Notebook on a minibinder for a cyclic nucleotide-binding domain protein

The target is a cyclic nucleotide-binding domain-containing protein from Acetobacter malorum; the chain used may be only one domain of it. The binder is an 84-residue minibinder built from helices. All structures and binding outcomes here are computed predictions, and nothing was measured.

Target sequence: MFSALRLFDGVSKREKRVLLSSVKKTMFAPGVILFKKNDKPKNLWIVFDGIIHLRSPHPEKKENITVMSMITGDFLLPAAVVTRQPYLLEAYCASAATMLQIDANIIDVLCSLHSSFAAEAQ
Starting binder sequence: MTKAEQDFAEHVARILEGKSPEEREQLLAFYRANSERVAEYAENAEELHERGDDPEVIRAQKEAAKRRYPGIKERLEAILREIQ

The predicted pose of the binder on its target:
């Protein structure tokens, strides 16, 4: 699993300044949905604190089944962000959470400069 | 078949129920790419699915985070201090 630390450690000093200036740190209450299935990615999300569930909605029943729990240091579905594909799963705040978000356009720039980053994110 | 294998199979079956063939292929590809993490979740899936907001379940997941990424929160905090 590609940890968030590799993103920050894998870029030049100039690129790191651009990246850090674009990071937003936001707190969310339990129960908040950060993105829904089929949303187009606008941000790369990183868990700073708290628990995020990646959930699959049932097409007919009013239920969502957790596929995987995401913890501090995890990216949320980074392959979708890198490839600009719709999210396969929704992201649900199972607890109060603090998230880091980075504009997907900044991620596009980094992928163009660091092809290995794009491959590992997938 | 072990209990872990049975739990994983049941978890996957519940997720795939009612999905189109296209979505099933996408979900199966996701499982292949994340099999270790999905299997870890699946071992406790019934409890986590039904009791995901239970404080004891959340505490156990936070302890797992410390084991998976030792020191990660301290490192992230240090990085964020550079942008202030």
């Amino acid at each position: 699993m590609f940890s968030a630390l590799r993103l920050f450690d894998g870029v030049s000093k100039r690129e790191k300044r651009v990246l850090l200036s674009s990071v937003k740190k936001t707190m969310f209450a339990p129960g908040v949905i950060l993105f829904k299935k089929n949303d187009k990615p606008k941000n790369l999300w990183i868990v700073f604190d708290g628990i995020i569930h990646l959930r699959s909605p049932h097409p007919e029943k009013k239920e969502n089944i957790t596929v995987m729990s995401m913890i501090t240091g995890d990216f949320l579905l980074p392959a979708a962000v890198v490839t600009r594909q719709p999210y396969l799963l929704e992201a649900y705040c199972a607890s109060a959470a603090t998230m880091l978000q980075i504009d997907a356009n900044i991620i596009d720039v980094l992928c163009s400069l660091h092809s290995s980053f794009a491959a590992e994110a997938q | 078949m072990t209990k872990a294998e049975q739990d994983f199979a049941e978890h996957v079956a519940r997720i795939l129920e009612g999905k189109s063939p296209e979505e099933r292929e996408q979900l199966l590809a996701f499982y292949r790419a994340n099999s270790e993490r999905v299997a870890e979740y699946a071992e406790n899936a019934e409890e986590l699915h039904e009791r995901g907001d239970d404080p004891e379940v959340i505490r156990a997941q936070k302890e797992a985070a410390k084991r998976r990424y030792p020191g990660i929160k301290e490192r992230l905090e240090a990085i964020l201090r550079e942008i202030q």

The site on the target is largely greasy, with charges around it. Strand residues Val47, Phe48, Ile65, Val67 and Met68 and loop residues Leu77, Leu88 and Leu89 offer nonpolar surface, while Lys16, Lys37, Asp49 and Asp74 offer charge. In the starting model, binder helix 2 lay over much of this surface. Its Phe30 sat among target Val67, Met68, Leu77, Leu88 and Leu89, and its Arg37 reached target Asp74. Binder helices 3 and 4 covered the area around target Ile51, Phe48 and Leu5. Each step below was compared with the current lead, which at first was the starting design.

1. The edit was p.Glu82Met, in binder helix 4. Glu82 had formed a salt bridge with target Lys16 and rested against target Leu20. From what the model says, p.Glu82Met likely had no effect on binding, and the starting design stayed the current lead. Met82 made no lasting contact with the target. The lost salt bridge probably contributed little to the predicted binding, perhaps because it was exposed to water.

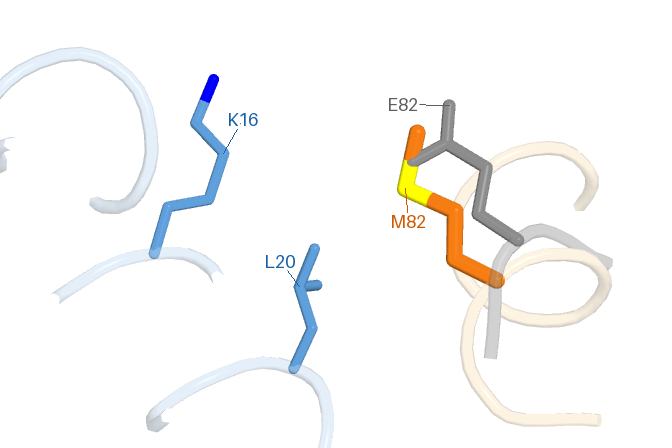
Close-up of p.Glu82Met with target Lys16 and Leu20; the old side chain is gray, the new one orange and the target's residues blue. Throughout, dashed lines are the polar contacts of just the one model drawn; some don't hold up in repeat predictions, and the text doesn't count them.

2. The edit was p.Ile58Gln, in binder helix 3. Ile58 had packed against target Ile51 and Ser95. Predicted binding after p.Ile58Gln was the same, so the lead did not change. Gln58 kept both neighbors and added a hydrogen bond to the backbone of target Ala94. Elsewhere, binder Lys19 lost its contacts with target Ser56 and Pro59. The new polar contact may have offset the loss of a greasy side chain, though the model does not separate the two.

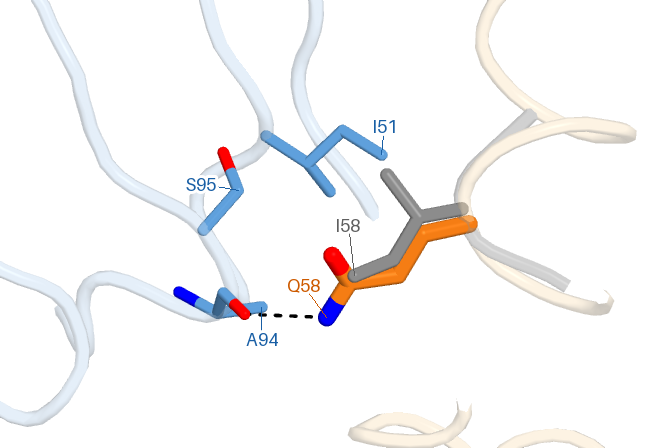
Close-up of p.Ile58Gln with target Ile51, Ala94 and Ser95.

3. The edit was p.Lys66Tyr, in binder helix 3. Lys66 had held no steady contact with the target. p.Lys66Tyr made predicted binding stronger, and the edited design became the current lead. Tyr66 only grazed target Asp49 and Thr72, while binder His11, far along the chain in helix 1, gained packing against target Val67 and a hydrogen bond to its backbone. An aromatic ring with a polar hydroxyl probably suits this mixed patch better than a mobile lysine, but such light contacts do not fully explain the gain.

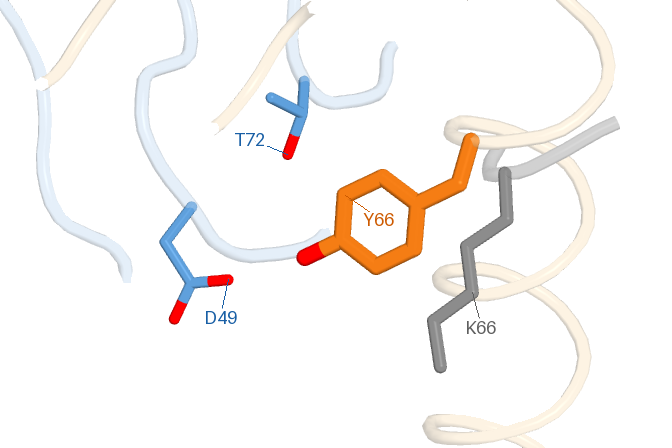
Close-up of p.Lys66Tyr with target Asp49 and Thr72.

4. The edit was p.Gln26Ala, in binder helix 2. Gln26 had packed on target Leu88. Applied to the current lead, p.Gln26Ala strongly disfavored binding in the prediction, and it was not carried forward. Ala26 kept only a slight touch on Leu88, and binder His11 lost its contacts with target Val67. The short side chain likely left Leu88 poorly covered.

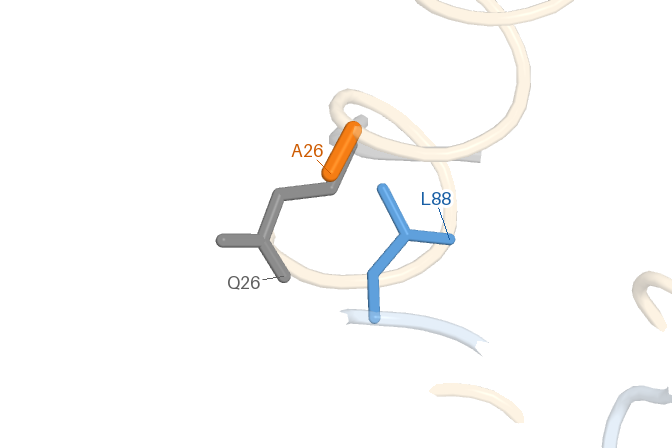
Close-up of p.Gln26Ala with target Leu88.

5. The edit was p.Arg37Asn, in binder helix 2. Arg37 had packed on target Met1 and Met68, hydrogen-bonded to the backbone of target Ser69 and formed a salt bridge with target Asp74. For this binder, p.Arg37Asn was predicted to hinder binding by a wide margin, and the lead stayed as it was. Asn37 retained only the packing on Met68. It is shorter than arginine and has no charge to pair with Asp74, which probably accounts for much of the loss.

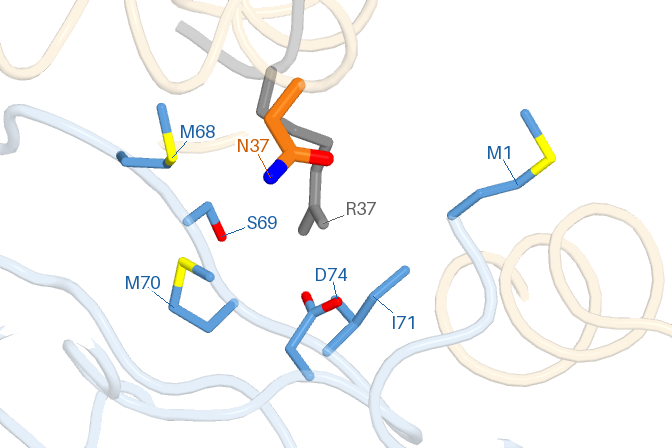
Close-up of p.Arg37Asn with target Met1, Met68, Ser69, Met70, Ile71 and Asp74.

6. The edit was p.Tyr66Trp, at the helix 3 position changed in step 3. Tyr66 had lightly touched target Asp49 and Thr72. From what the model says, p.Tyr66Trp likely diminished binding, and Tyr66 was kept. Trp66 grazed the same two residues, but the binder shifted on the target, and the hydrogen bonds from binder His11 to the Val67 backbone and from binder Lys19 to Ser56 were lost. The larger ring may have fitted less well here.

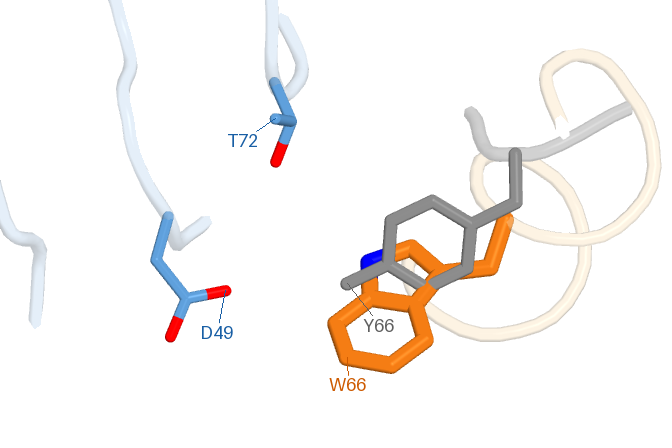
Close-up of p.Tyr66Trp with target Asp49 and Thr72.

7. The edit was p.Arg37Met, back in binder helix 2. In the lead, Arg37 still combined packing on target Met1 and Met68 with polar bonds to Ser69 and Asp74. Predicted binding after p.Arg37Met was much weaker, and the edit was dropped. The model gave no reliable placement for this variant, so its contacts cannot be read. Methionine is long and greasy but uncharged, so it could not have replaced the salt bridge to Asp74.

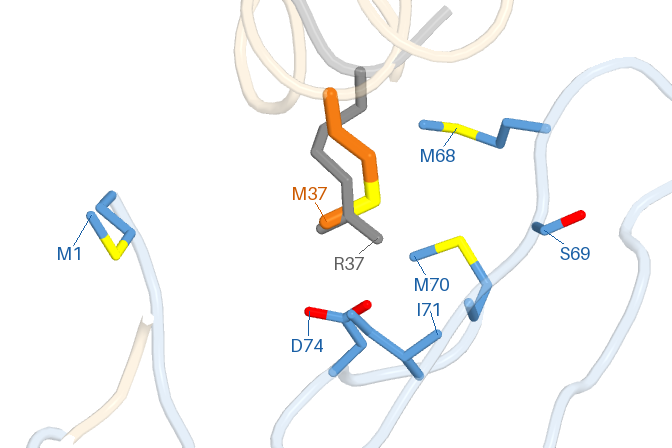
Close-up of p.Arg37Met with target Met1, Met68, Ser69, Met70, Ile71 and Asp74.

8. The edit was p.Arg37Gln, at the same position and against the same Arg37 contacts. p.Arg37Gln made predicted binding much weaker, and Arg37 remained in the lead. Gln37 still packed on target Met1 and Met68 and hydrogen-bonded to target Asp74, but it lost the bond to the Ser69 backbone and the salt bridge. Since so much of the contact survived, the positive charge itself seems likely to matter.

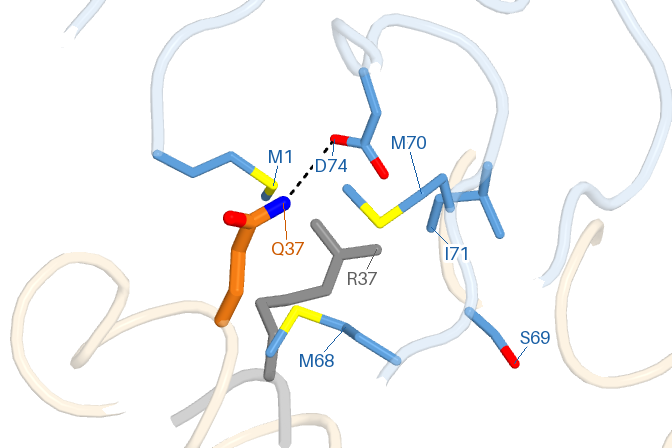
Close-up of p.Arg37Gln with target Met1, Met68, Ser69, Met70, Ile71 and Asp74.

9. The edit was p.Tyr66Phe, in binder helix 3, which removes only the hydroxyl from a side chain lying lightly against target Asp49 and Thr72. Applied to the current lead, p.Tyr66Phe disfavored binding in the prediction, and Tyr66 was kept. Phe66 packed more firmly on Thr72 but no longer touched Asp49. Binder Gln61 even gained a hydrogen bond to target Ser69. The ring alone was apparently not enough, which suggests that the hydroxyl is useful beside these polar residues.

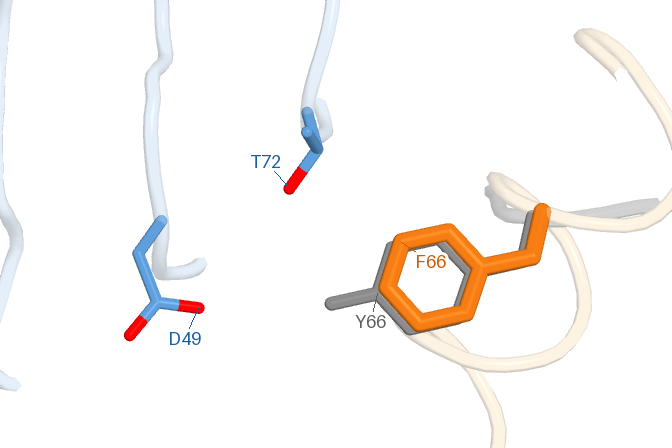
Close-up of p.Tyr66Phe with target Asp49 and Thr72.

10. The edit was p.Gln26Arg, in binder helix 2, where Gln26 packed on target Leu88. For this binder, p.Gln26Arg was predicted to hinder binding, and the lead was unchanged. Arg26 kept the packing on Leu88 and added a hydrogen bond to the backbone of target Pro86. The contacts therefore do not explain the loss; a cost of placing a charge beside a leucine is one possibility.

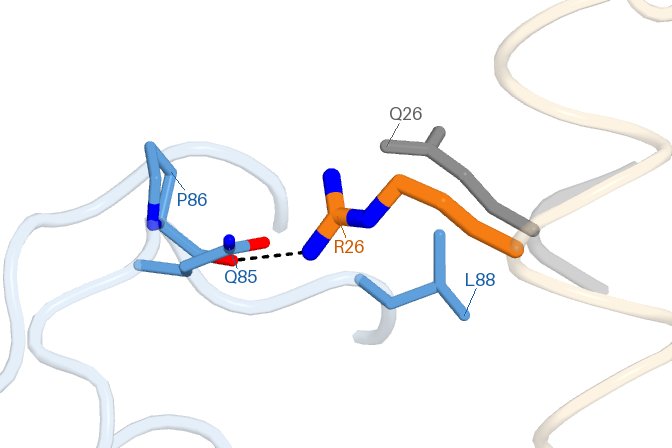
Close-up of p.Gln26Arg with target Gln85, Pro86 and Leu88.

11. The edit was p.Gln61Tyr, in binder helix 3. Gln61 had packed on target Ile51 in the lead. From what the model says, p.Gln61Tyr likely diminished binding, and it was not kept. Tyr61 touched more of the target, reaching Ile51, Ser69 and Ile71, yet the binder shifted and His11 lost its contacts with target Val67. The bulkier side chain may have gained local contact at the expense of the wider fit.

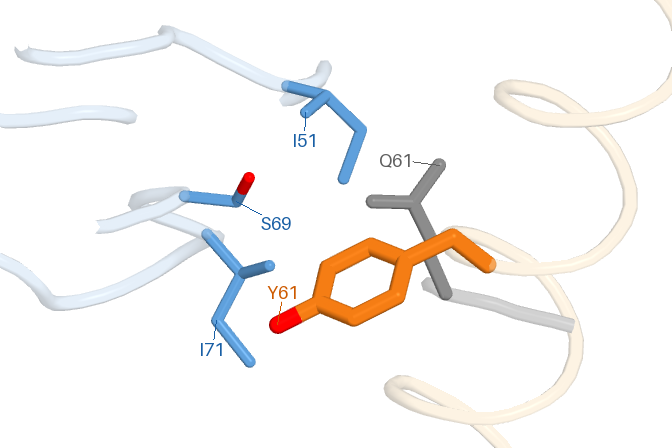
Close-up of p.Gln61Tyr with target Ile51, Ser69 and Ile71.

12. The edit was p.Glu23Lys, in binder helix 2. Glu23 had formed a salt bridge with target Lys37. Predicted binding after p.Glu23Lys was much weaker, and Glu23 stayed. Lys23 made only faint contacts with target Asn38, Gln85, Pro86 and Leu88, and the binder settled in a shifted pose. The edit put a positive charge where a negative one had paired with a lysine, so repulsion is a likely reason.

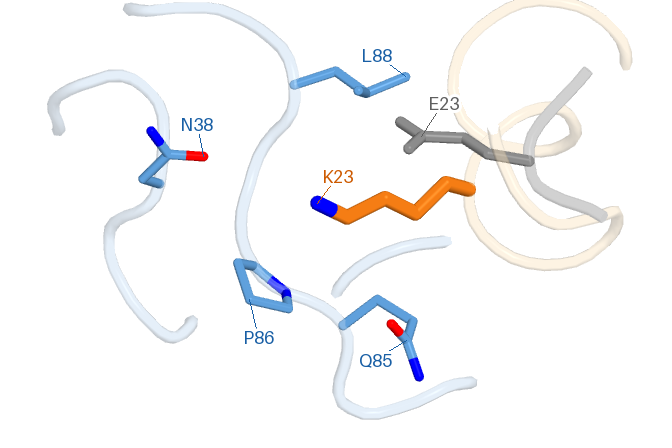
Close-up of p.Glu23Lys with target Asn38, Gln85, Pro86 and Leu88, the old binder laid onto the new pose.

13. The edit was p.Leu27Asp, in binder helix 2. Leu27 had packed on target Leu88. p.Leu27Asp made predicted binding much weaker, and the lead was retained. The model found no dependable pose, so no new contacts can be described. Replacing a greasy side chain with a charged one against a leucine likely cost the nonpolar contact and offered nothing in return.

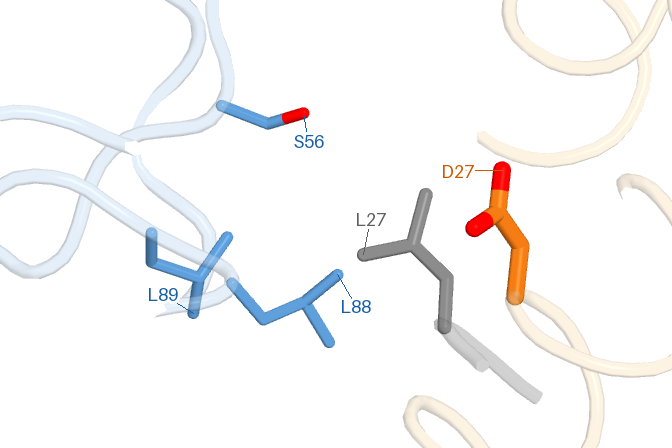
Close-up of p.Leu27Asp with target Ser56, Leu88 and Leu89, the variant laid onto the earlier design's pose.

14. The edit was p.Tyr41Val, in binder helix 2. Tyr41 had packed on target Thr66 and Met68. Applied to the current lead, p.Tyr41Val disfavored binding in the prediction, and Tyr41 was kept. Val41 still met Met68 but not Thr66, and binder His11 again lost its contacts with target Val67. Valine is smaller and lacks the aromatic ring, so it probably covered too little of the strand surface.

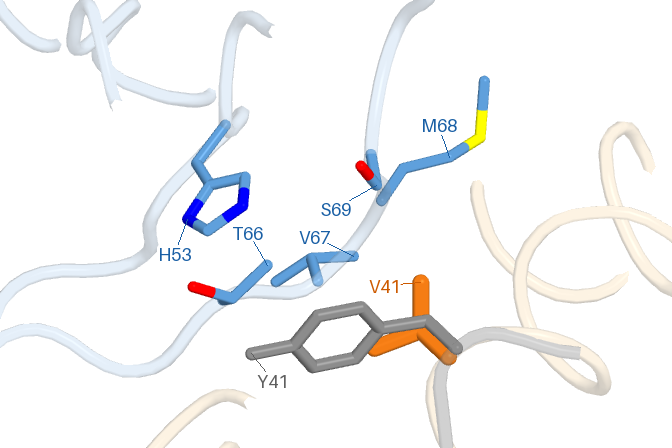
Close-up of p.Tyr41Val with target His53, Thr66, Val67, Met68 and Ser69.

15. The edit was p.Arg37Asp, in binder helix 2, replacing the arginine that met target Met1, Met68, Ser69 and Asp74. For this binder, p.Arg37Asp was predicted to hinder binding severely, and Arg37 stayed in the lead. No trustworthy pose emerged, so contacts cannot be compared. The edit reversed the charge facing target Asp74, and repulsion between the two acids is a plausible cause.

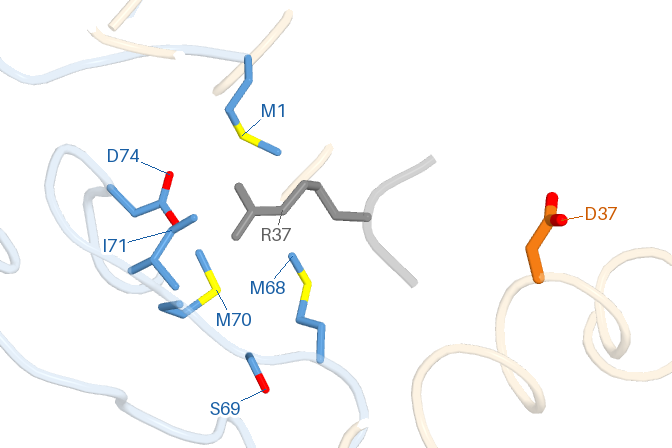
Close-up of p.Arg37Asp with target Met1, Met68, Ser69, Met70, Ile71 and Asp74, the variant laid onto the earlier design's pose.

16. The edit was p.Ala65Glu, in binder helix 3, next to Tyr66. Ala65 had packed on target Ile71. From what the model says, p.Ala65Glu likely enhanced binding, and the edited design became the current lead. Glu65 packed on target Ile51 and Ile71 and hydrogen-bonded to target Ser69. Nearby, binder Gln61 gained hydrogen bonds to target His53 and Ser69 but gave up its packing on Ile51. The longer, polar side chain probably helped by reaching Ser69, which alanine could not bond.

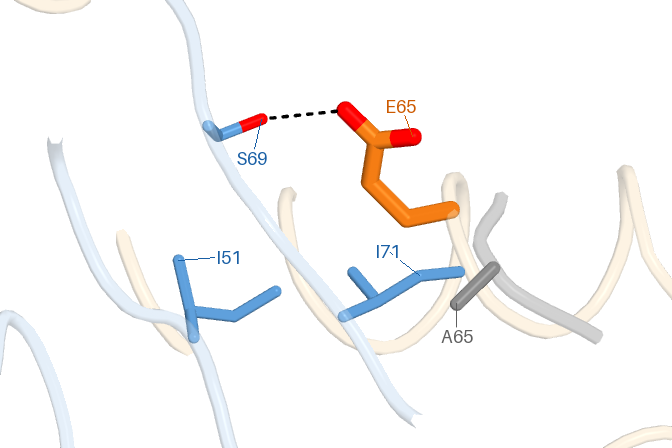
Close-up of p.Ala65Glu with target Ile51, Ser69 and Ile71, the old binder laid onto the new pose.

The overall best was the design from step 16, which is p.Ala65Glu/Lys66Tyr relative to the start. It was predicted to bind far better than the starting design. In its model, Tyr66 also hydrogen-bonded to target Thr72 and to the backbone of target Gly50.

Final binder sequence: MTKAEQDFAEHVARILEGKSPEEREQLLAFYRANSERVAEYAENAEELHERGDDPEVIRAQKEAEYRRYPGIKERLEAILREIQ

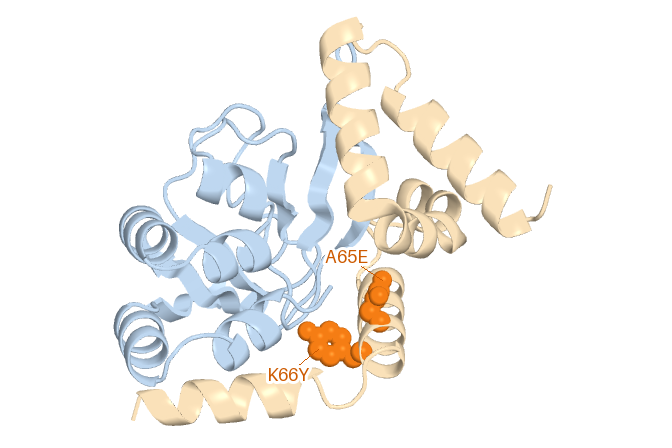
The whole final complex, with the target pale blue, the binder pale orange and the side chains that differ from the start shown as orange spheres.

What this target wants from a binder, as far as the predictions go, is a helix that matches both its grease and its charges. At binder position 37 they favor arginine, which serves target Met68, the Ser69 backbone and Asp74 together; neutral Asn, Gln and Met and acidic Asp all fell far behind. At position 23 they favor an acid facing target Lys37, and a lysine there is best avoided. Beside target Leu88, they favor leucine over aspartate at position 27 and glutamine at position 26, where alanine did much worse and arginine worse. Position 41 favored tyrosine over the smaller valine against Thr66 and Met68.

In helix 3, the predictions favor tyrosine at position 66, ahead of Lys, Phe and Trp, which points to a ring of moderate size with a hydroxyl near target Asp49 and Thr72. They favor glutamate over alanine at position 65, near Ser69, and glutamine over bulky tyrosine at position 61. Positions 58 and 82 appear more tolerant, since one substitution at each, tried in the starting design, changed little. Added contacts alone were a poor guide: Arg26 and Tyr61 both gained some and still lost ground. Where the pose moved or could not be settled, the reasons offered here remain especially tentative.